Substitutions in a nanobody against a Caballeronia DUF2591 protein

The site on this DUF2591 domain-containing protein from Caballeronia posed a problem of mixed chemistry. Its strands placed methionine, leucine and aromatic side chains among charged ones, and its loops offered both hydrophobic groups and polar backbone. A binder had to cover the nonpolar surface without leaving buried polar groups unpaired.

Target sequence: MNVAQLSGAQLDYWVAKAEGLEAQVKHACGMDWCQVDVQYAGFIQYQPSENWHIAAPIMERQKYVVYPMPRVDGKLEWLAEAGLNPIFHGMFTDESPKVAICRLRVAEAFGHEVRE

Starting nanobody (VHH): QVQLVESGGGLVQPGGSLRLSCAASGFDSEIYRILAMGWFRQAPGQGLEAVAAIYLIAGRIYYADSVKGRFTISRDNSKNTLYLQMNSLRAEDTAVYYCAATVLVGGTPYTLEKYWGQGTLVTVSS

Structure prediction before any mutation:
């Protein structure tokens, strides 16, 4: 799968893998959910792509540069940058800054494509 | 039509200098925003190596460890032209050097596009 197009529970799953967490994707209520195994708490929902409480520590620890840019239609597109390899591994965008951060985190760990 | 054109390669003796240029043209439409530019190289029988880059939004500059202190990347703000000043050249710097750019292209959705030049050969030979 192309990391630049990951979203939802699949993106969340690969972020969990990048963070060294034991993760699974479960179907419930017609939707996919990423869950991670937390010592002494069991599996809990894990949504870094939707939850700043999870995404912000990743951004801070990894020292990502996160920057809004206006689109031609006036809406914002968010860029996340890393310093490891500037052109082909260190930039991702999305309308959501959390999604851009998550895609960057996955690409840092696994490159631009992932396998199930 | 978008284009990256390298120039400045050639034959040089060890310890010598060269200056590479990369002219970016066709990116002056409002739908293009260049986010980063850089230089990559490929020596015979080797993989592609990132040499130096400029992140235009953050203003960060990257150098590979093998070239730090010898190479200087720079950009002419008014002309979309990228430069690589290569000093104290060594035989191991022999490679085809490629200019590359990461560009945000407007649309629905917005896309990140990677553009490459054709390359310019640098030969460092005693």
């Amino acid at each position: 799968m192309n990391v630049a197009q990951l979203s939802g529970a699949q993106l969340d799953y690969w972020v969990a893998k990048a963070e060294g967490l034991e993760a699974q994707v479960k179907h419930a209520c017609g939707m996919d959910w990423c869950q991670v195994d937390v010592q002494y708490a069991g599996f809990i929902q894990y949504q870094p792509s939707e939850n700043w409480h999870i995404a912000a520590p990743i951004m801070e620890r990894q020292k990502y540069v996160v920057y809004p840019m206006p689109r031609v239609d006036g809406k914002l597109e968010w860029l996340a940058e890393a310093g490891l390899n500037p052109i082909f591994h260190g930039m991702f965008t999305d309308e959501s800054p959390k999604v851009a951060i998550c895609r960057l985190r996955v690409a840092e760990a696994f490159g631009h494509e992932v396998r199930e | 039509q978008v284009q990256l054109v390298e120039s400045g390669g050639g034959l040089v003796q060890p310890g010598g200098s060269l200056r590479l240029s990369c002219a970016a043209s066709g990116f002056d439409s409002e739908i293009y925003r260049i986010l980063a530019m850089g230089w990559f190289r490929q020596a015979p029988g080797q993989g592609l190596e990132a040499v130096a880059a400029i992140y235009l939004i953050a203003g960060r500059i990257y150098y590979a460890d093998s070239v730090k202190g010898r190479f200087t990347i720079s950009r002419d703000n008014s002309k979309n032209t990228l430069y690589l000043q290569m000093n104290s050249l060594r035989a191991e710097d022999t490679a085809v050097y490629y200019c590359a750019a990461t560009v945000l292209v407007g649309g629905t959705p917005y896309t990140l596009e990677k553009y490459w030049g054709q390359g310019t050969l640098v030969t460092v030979s005693s």

All structures and effects on binding were computed, not measured. Numbering is sequential along each chain and follows no antibody scheme. Each step modified the parent sequence, meaning the best design up to that point.

The first step, G107V, added a branched side chain at a CDR3 glycine that had no lasting contact with the target. Its predicted effect was to weaken binding, and glycine stayed. The variant could not be placed reliably, so contacts offered no explanation, though the loop may have needed glycine's flexibility.

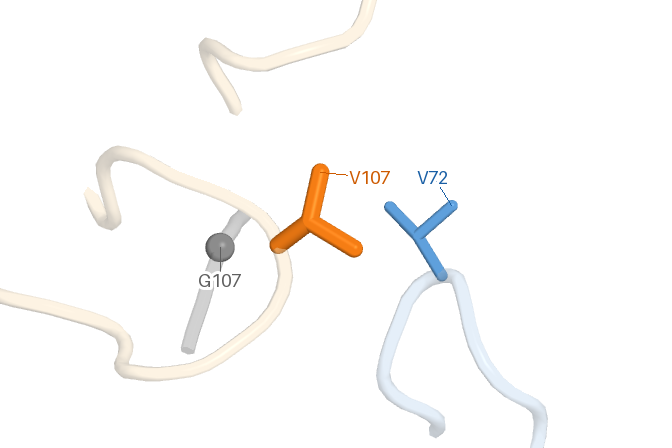
G107V beside target V72, with the old residue in gray, the new one in orange and the target in blue. Here and below, any dashes link polar atoms that lie close in one sampled model; some don't hold up in repeat predictions, and the text doesn't count them.

R33D/Y62M/Y110E/L112Q altered all three CDRs. Binder R33 had touched target M69 and P70, Y62 had met P86, Y110 had reached R71, V72 and E77, and L112 had rested on M91, F92 and T93. Modelled with the target, the variant seemed a weaker binder and was dropped. It had no dependable pose, and no single substitution could be blamed.

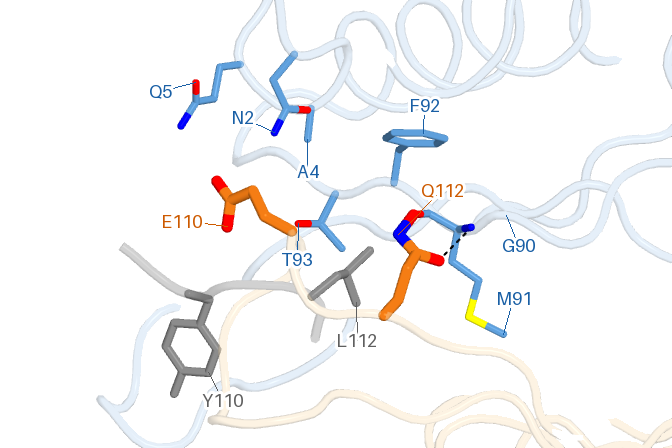
L112Q and Y110E, shown with target A4, Q5, M91, F92 and T93.

Y110N replaced the CDR3 tyrosine that lay against target R71 and E77 and hydrogen-bonded to the V72 backbone. This binder was predicted to outbind the parent sequence and took its place. Asparagine kept the R71 contact and hydrogen-bonded to target E77 and the backbone of M69 and P70. Nearby, binder G107 gained a backbone hydrogen bond with target V72, and binder T108 settled against R71 and D73. The smaller amide probably let the loop fit more closely.

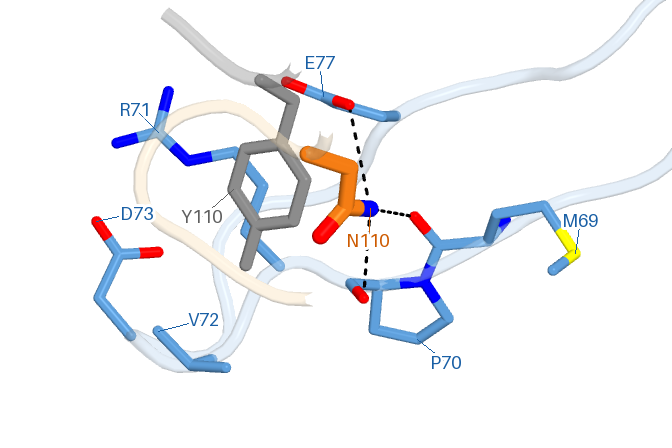
Y110N among target M69, P70, R71, V72, D73 and E77.

L112H changed the CDR3 leucine resting on the target strand at M91, F92 and T93. Once it was introduced, the binder became much weaker in the prediction, so leucine was kept. No reliable pose emerged, but a polar ring plausibly suited this largely nonpolar patch poorly.

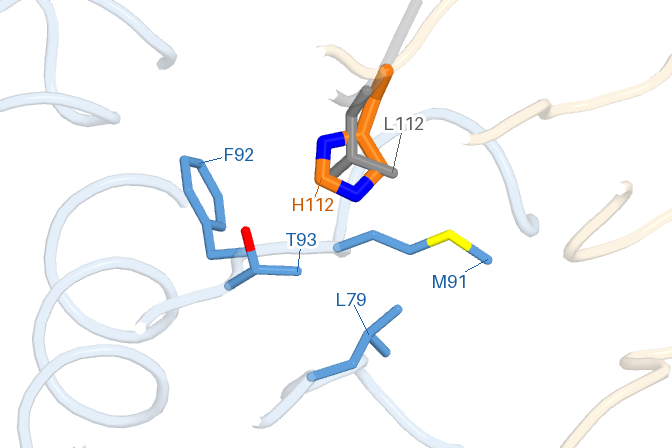
L112H with target L79, M91, F92 and T93.

Y55F/N110S removed the hydroxyl from a CDR2 tyrosine that touched target E81 and M91 and hydrogen-bonded to the I87 backbone. It also shortened the asparagine bonded to target M69, P70 and E77. The pair was predicted to weaken binding greatly and was discarded. The pose was uncertain, and lost hydrogen bonds at either position could have been responsible.

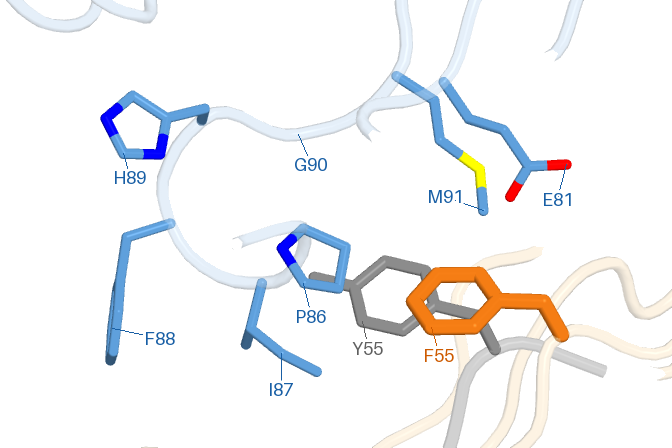
Y55F with target E81, P86, I87 and M91.

L112K/K114T exchanged the leucine on target M91, F92 and T93, along with a CDR3 lysine that only grazed the target's H112. This binder was expected to engage the target far less tightly than the parent sequence, which stood. No trustworthy pose was found. A charge on the nonpolar patch was a likely cause, consistent with L112H, although K114T may have contributed.

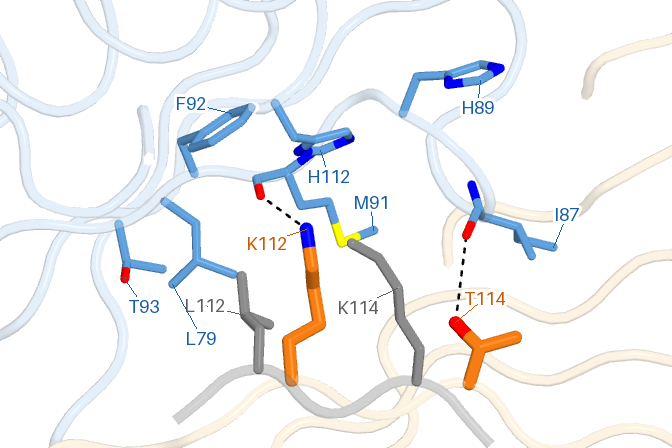
L112K and K114T with target M91, F92, T93 and H112.

Y55T/G106R replaced the tyrosine contacting target E81, I87 and M91, and a CDR3 glycine that brushed target V72. The computed effect was to strengthen binding, and both were carried forward. Threonine sat against target P86 and arginine against V72, while binder F40 and K114 gained contacts with target I87. A smaller residue at 55 may have let the surfaces settle together, or arginine may have added useful packing; the two were not tested separately.

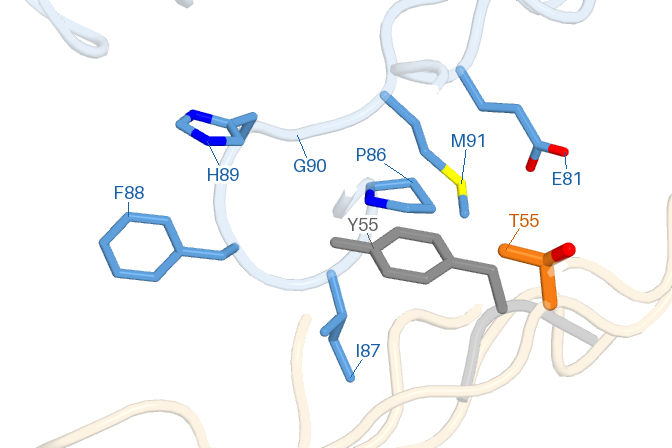
Y55T with target E81, P86, I87 and M91.

T102L/T108N/N110Y/L112Y reworked CDR3, where T102 had touched target M91, T108 had met R71 and D73, N110 had bonded to M69, P70 and E77, and L112 had covered M91 through T93. The modelled variant appeared to be a far weaker binder and was set aside. Without a reliable pose the cause stayed open, though losing L112 fitted the earlier results.

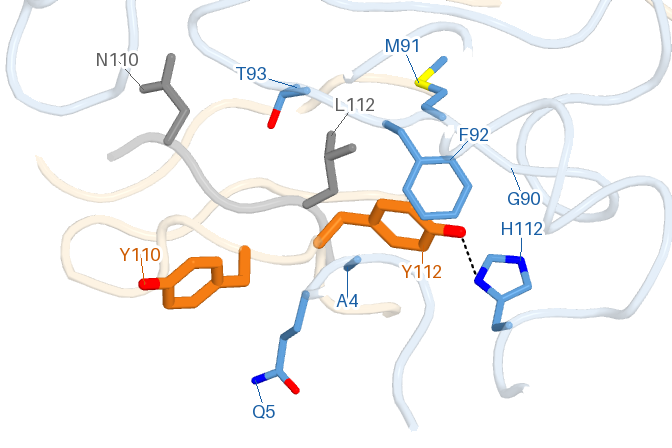
L112Y and N110Y, shown with target A4, Q5, M91, F92 and T93.

R60L/L104H changed a CDR2 arginine that contacted target K63, V65 and G83, and a CDR3 leucine on target M69. The variant roughly matched the parent sequence in predicted binding and was not adopted. L60 lay against target E81 and A82, and H104 kept M69 while hydrogen-bonding to E77. Binder G107 and T108 lost their hold on target R71 through D73, so gains and losses may have cancelled.

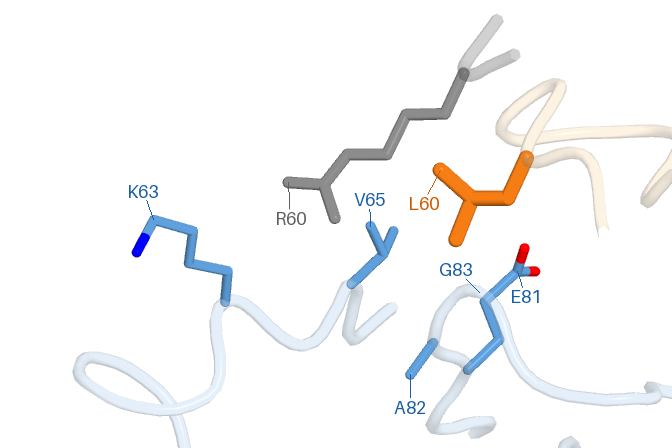
R60L with target K63, V65, E81, A82 and G83.

D28T/T102K altered a CDR1 aspartate with no persistent target contact and the threonine on target M91. With both introduced, predicted binding became neither appreciably tighter nor weaker, and the parent sequence stayed. T28 still had no steady partner and K102 simply lay on M91, apparently adding nothing new.

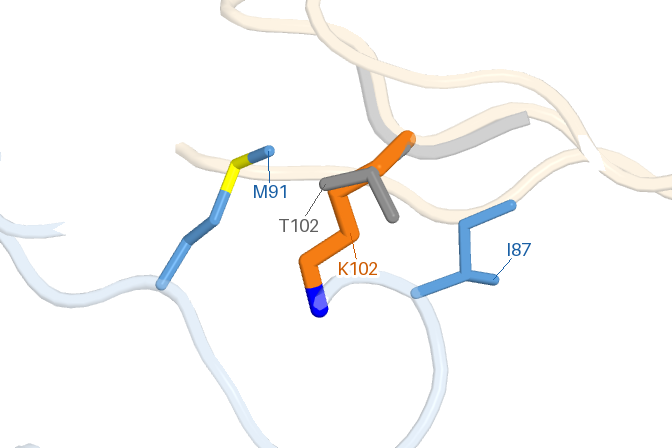
T102K with target I87 and M91.

T108R lengthened the CDR3 residue nestled against target R71 and D73. In the computational screen it weakened predicted binding sharply and was rejected. Arginine found no stable contact, and the hydrogen bonds from binder G107 to target V72 and from binder N110 to target M69 disappeared. Its bulk, or its charge near R71, probably disturbed this arrangement of the loop.

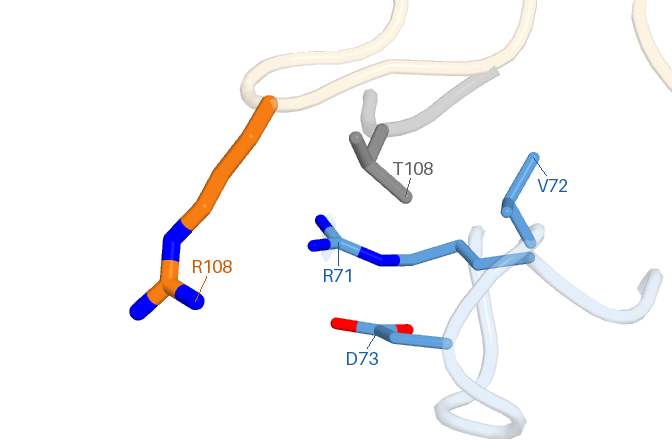
T108R with target R71, V72 and D73.

I31V/A58L/T102K/N110Y spanned the three CDRs. Binder I31 had lacked a steady partner, A58 had touched target V65, T102 had touched M91, and N110 had bonded to M69, P70 and E77. The binder bearing this set was predicted to engage the target far more tightly and became the parent sequence.

V31 only skimmed target V72, L58 lay on Y67, and Y110 covered R71 through D73, hydrogen-bonding to the D73 backbone. K102 now hydrogen-bonded to the target backbone at P86, I87, F88 and M91, a natural role for an ammonium group among carbonyl oxygens. Binder G107 lost its bond to target V72, and T108 left R71. Since T102K had seemed neutral alongside D28T, and asparagine had earlier outranked tyrosine at 110, the gain probably depended on the combination and its shifted pose.

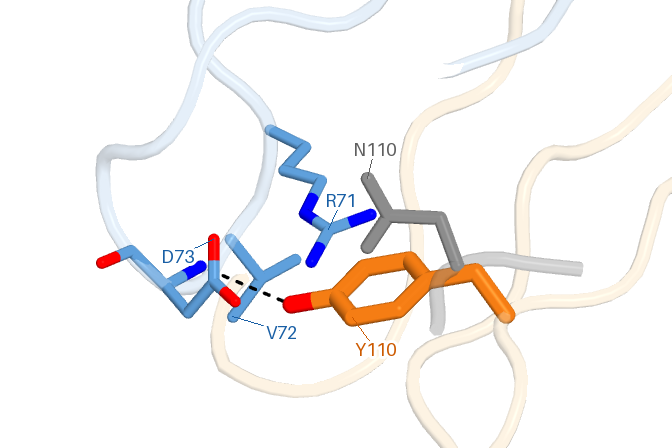
N110Y with target R71, V72 and D73, the old binder superimposed on the new pose.

L58V shortened the CDR2 leucine lying on target Y67. Its predicted effect was to weaken binding severely, so leucine remained. Valine made only glancing contact with target V65 and E81, and binder R33 and F40 lost contacts with target V72 and N85, respectively. Leucine's reach to the aromatic ring seemed to support the wider pose.

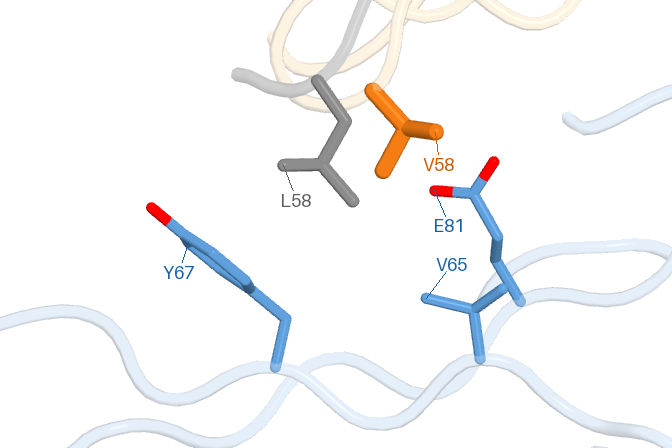
L58V with target V65, Y67 and E81.

R33K/Y110E replaced the CDR1 arginine on target M69 and V72 and the tyrosine spanning target R71 through D73. In the modelled complex, the variant looked a much weaker binder and was not kept. Lysine retained only M69. Glutamate formed a salt bridge with target R71 but sat close to the acidic E77, so repulsion and lost packing may have outweighed the new ion pair.

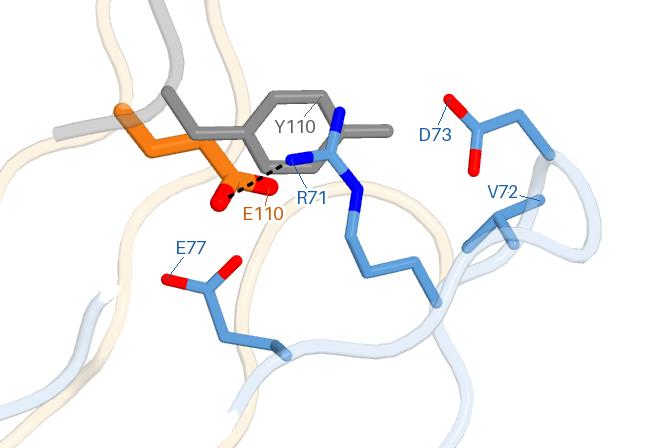
Y110E with target R71, V72, D73 and E77.

L35Y enlarged the CDR1 leucine seated among target M69, L79 and M91. This binder was predicted to fall far short of the parent sequence, which was retained. Tyrosine touched target M69 and T93 but gave up L79 and M91, suggesting that the ring could not fit where leucine had.

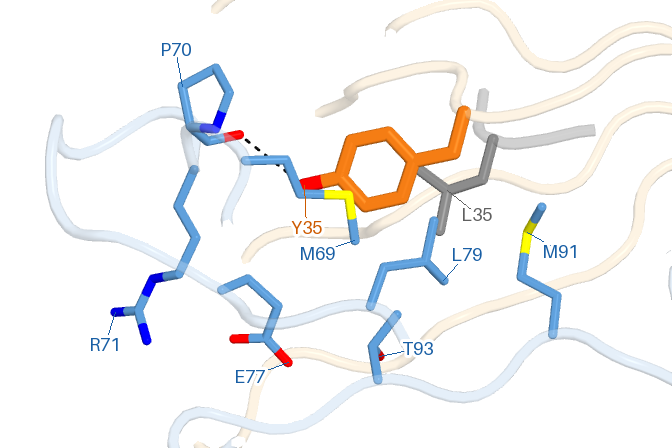
L35Y with target M69, L79, M91 and T93.

The best design overall came from step twelve, and its predicted binding ranked far above that of the start. It carried I31V/Y55T/A58L/T102K/G106R, with position 110 back at tyrosine, and its interface was modelled with confidence.

Final sequence: QVQLVESGGGLVQPGGSLRLSCAASGFDSEVYRILAMGWFRQAPGQGLEAVAAITLILGRIYYADSVKGRFTISRDNSKNTLYLQMNSLRAEDTAVYYCAAKVLVRGTPYTLEKYWGQGTLVTVSS

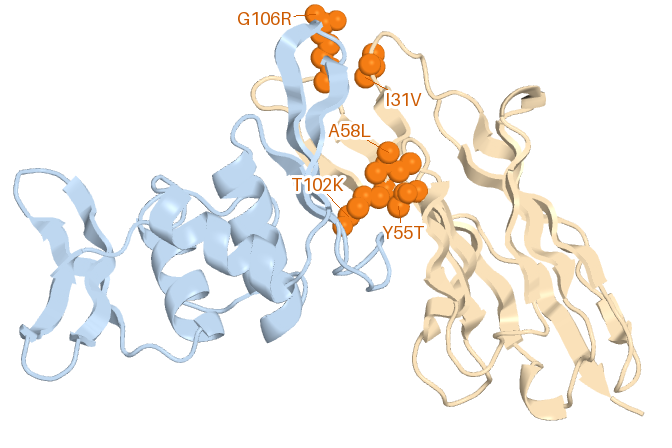
The whole final complex, with the target in pale blue, the binder in pale orange and the side chains that differ from the start as orange spheres.

The predictions favored well-fitted aliphatic side chains on the target's strands. The clearest evidence, from single substitutions, was for binder L35 on target M69, L79 and M91, binder L58 on Y67, and binder L112 on F92 and T93. In the best design, framework F40 and W116 also covered target F88, binder R60 paired with E81, and binder K102 bonded to the backbone around I87. The small T55 lay on target P86, while binder R106 and Y110 covered V72 and D73. The substitutions at 55, 102 and 106 were favored only in combinations, and position 110 accepted asparagine or tyrosine depending on context, each hydrogen-bonding to target backbone.

The predictions disfavored tyrosine at 35, the shorter valine at 58 and every variant that replaced L112, as well as valine at 107 and arginine at 108 in the backgrounds tested. Glutamate at 110, near target E77, also looked best avoided, although it was never tried alone.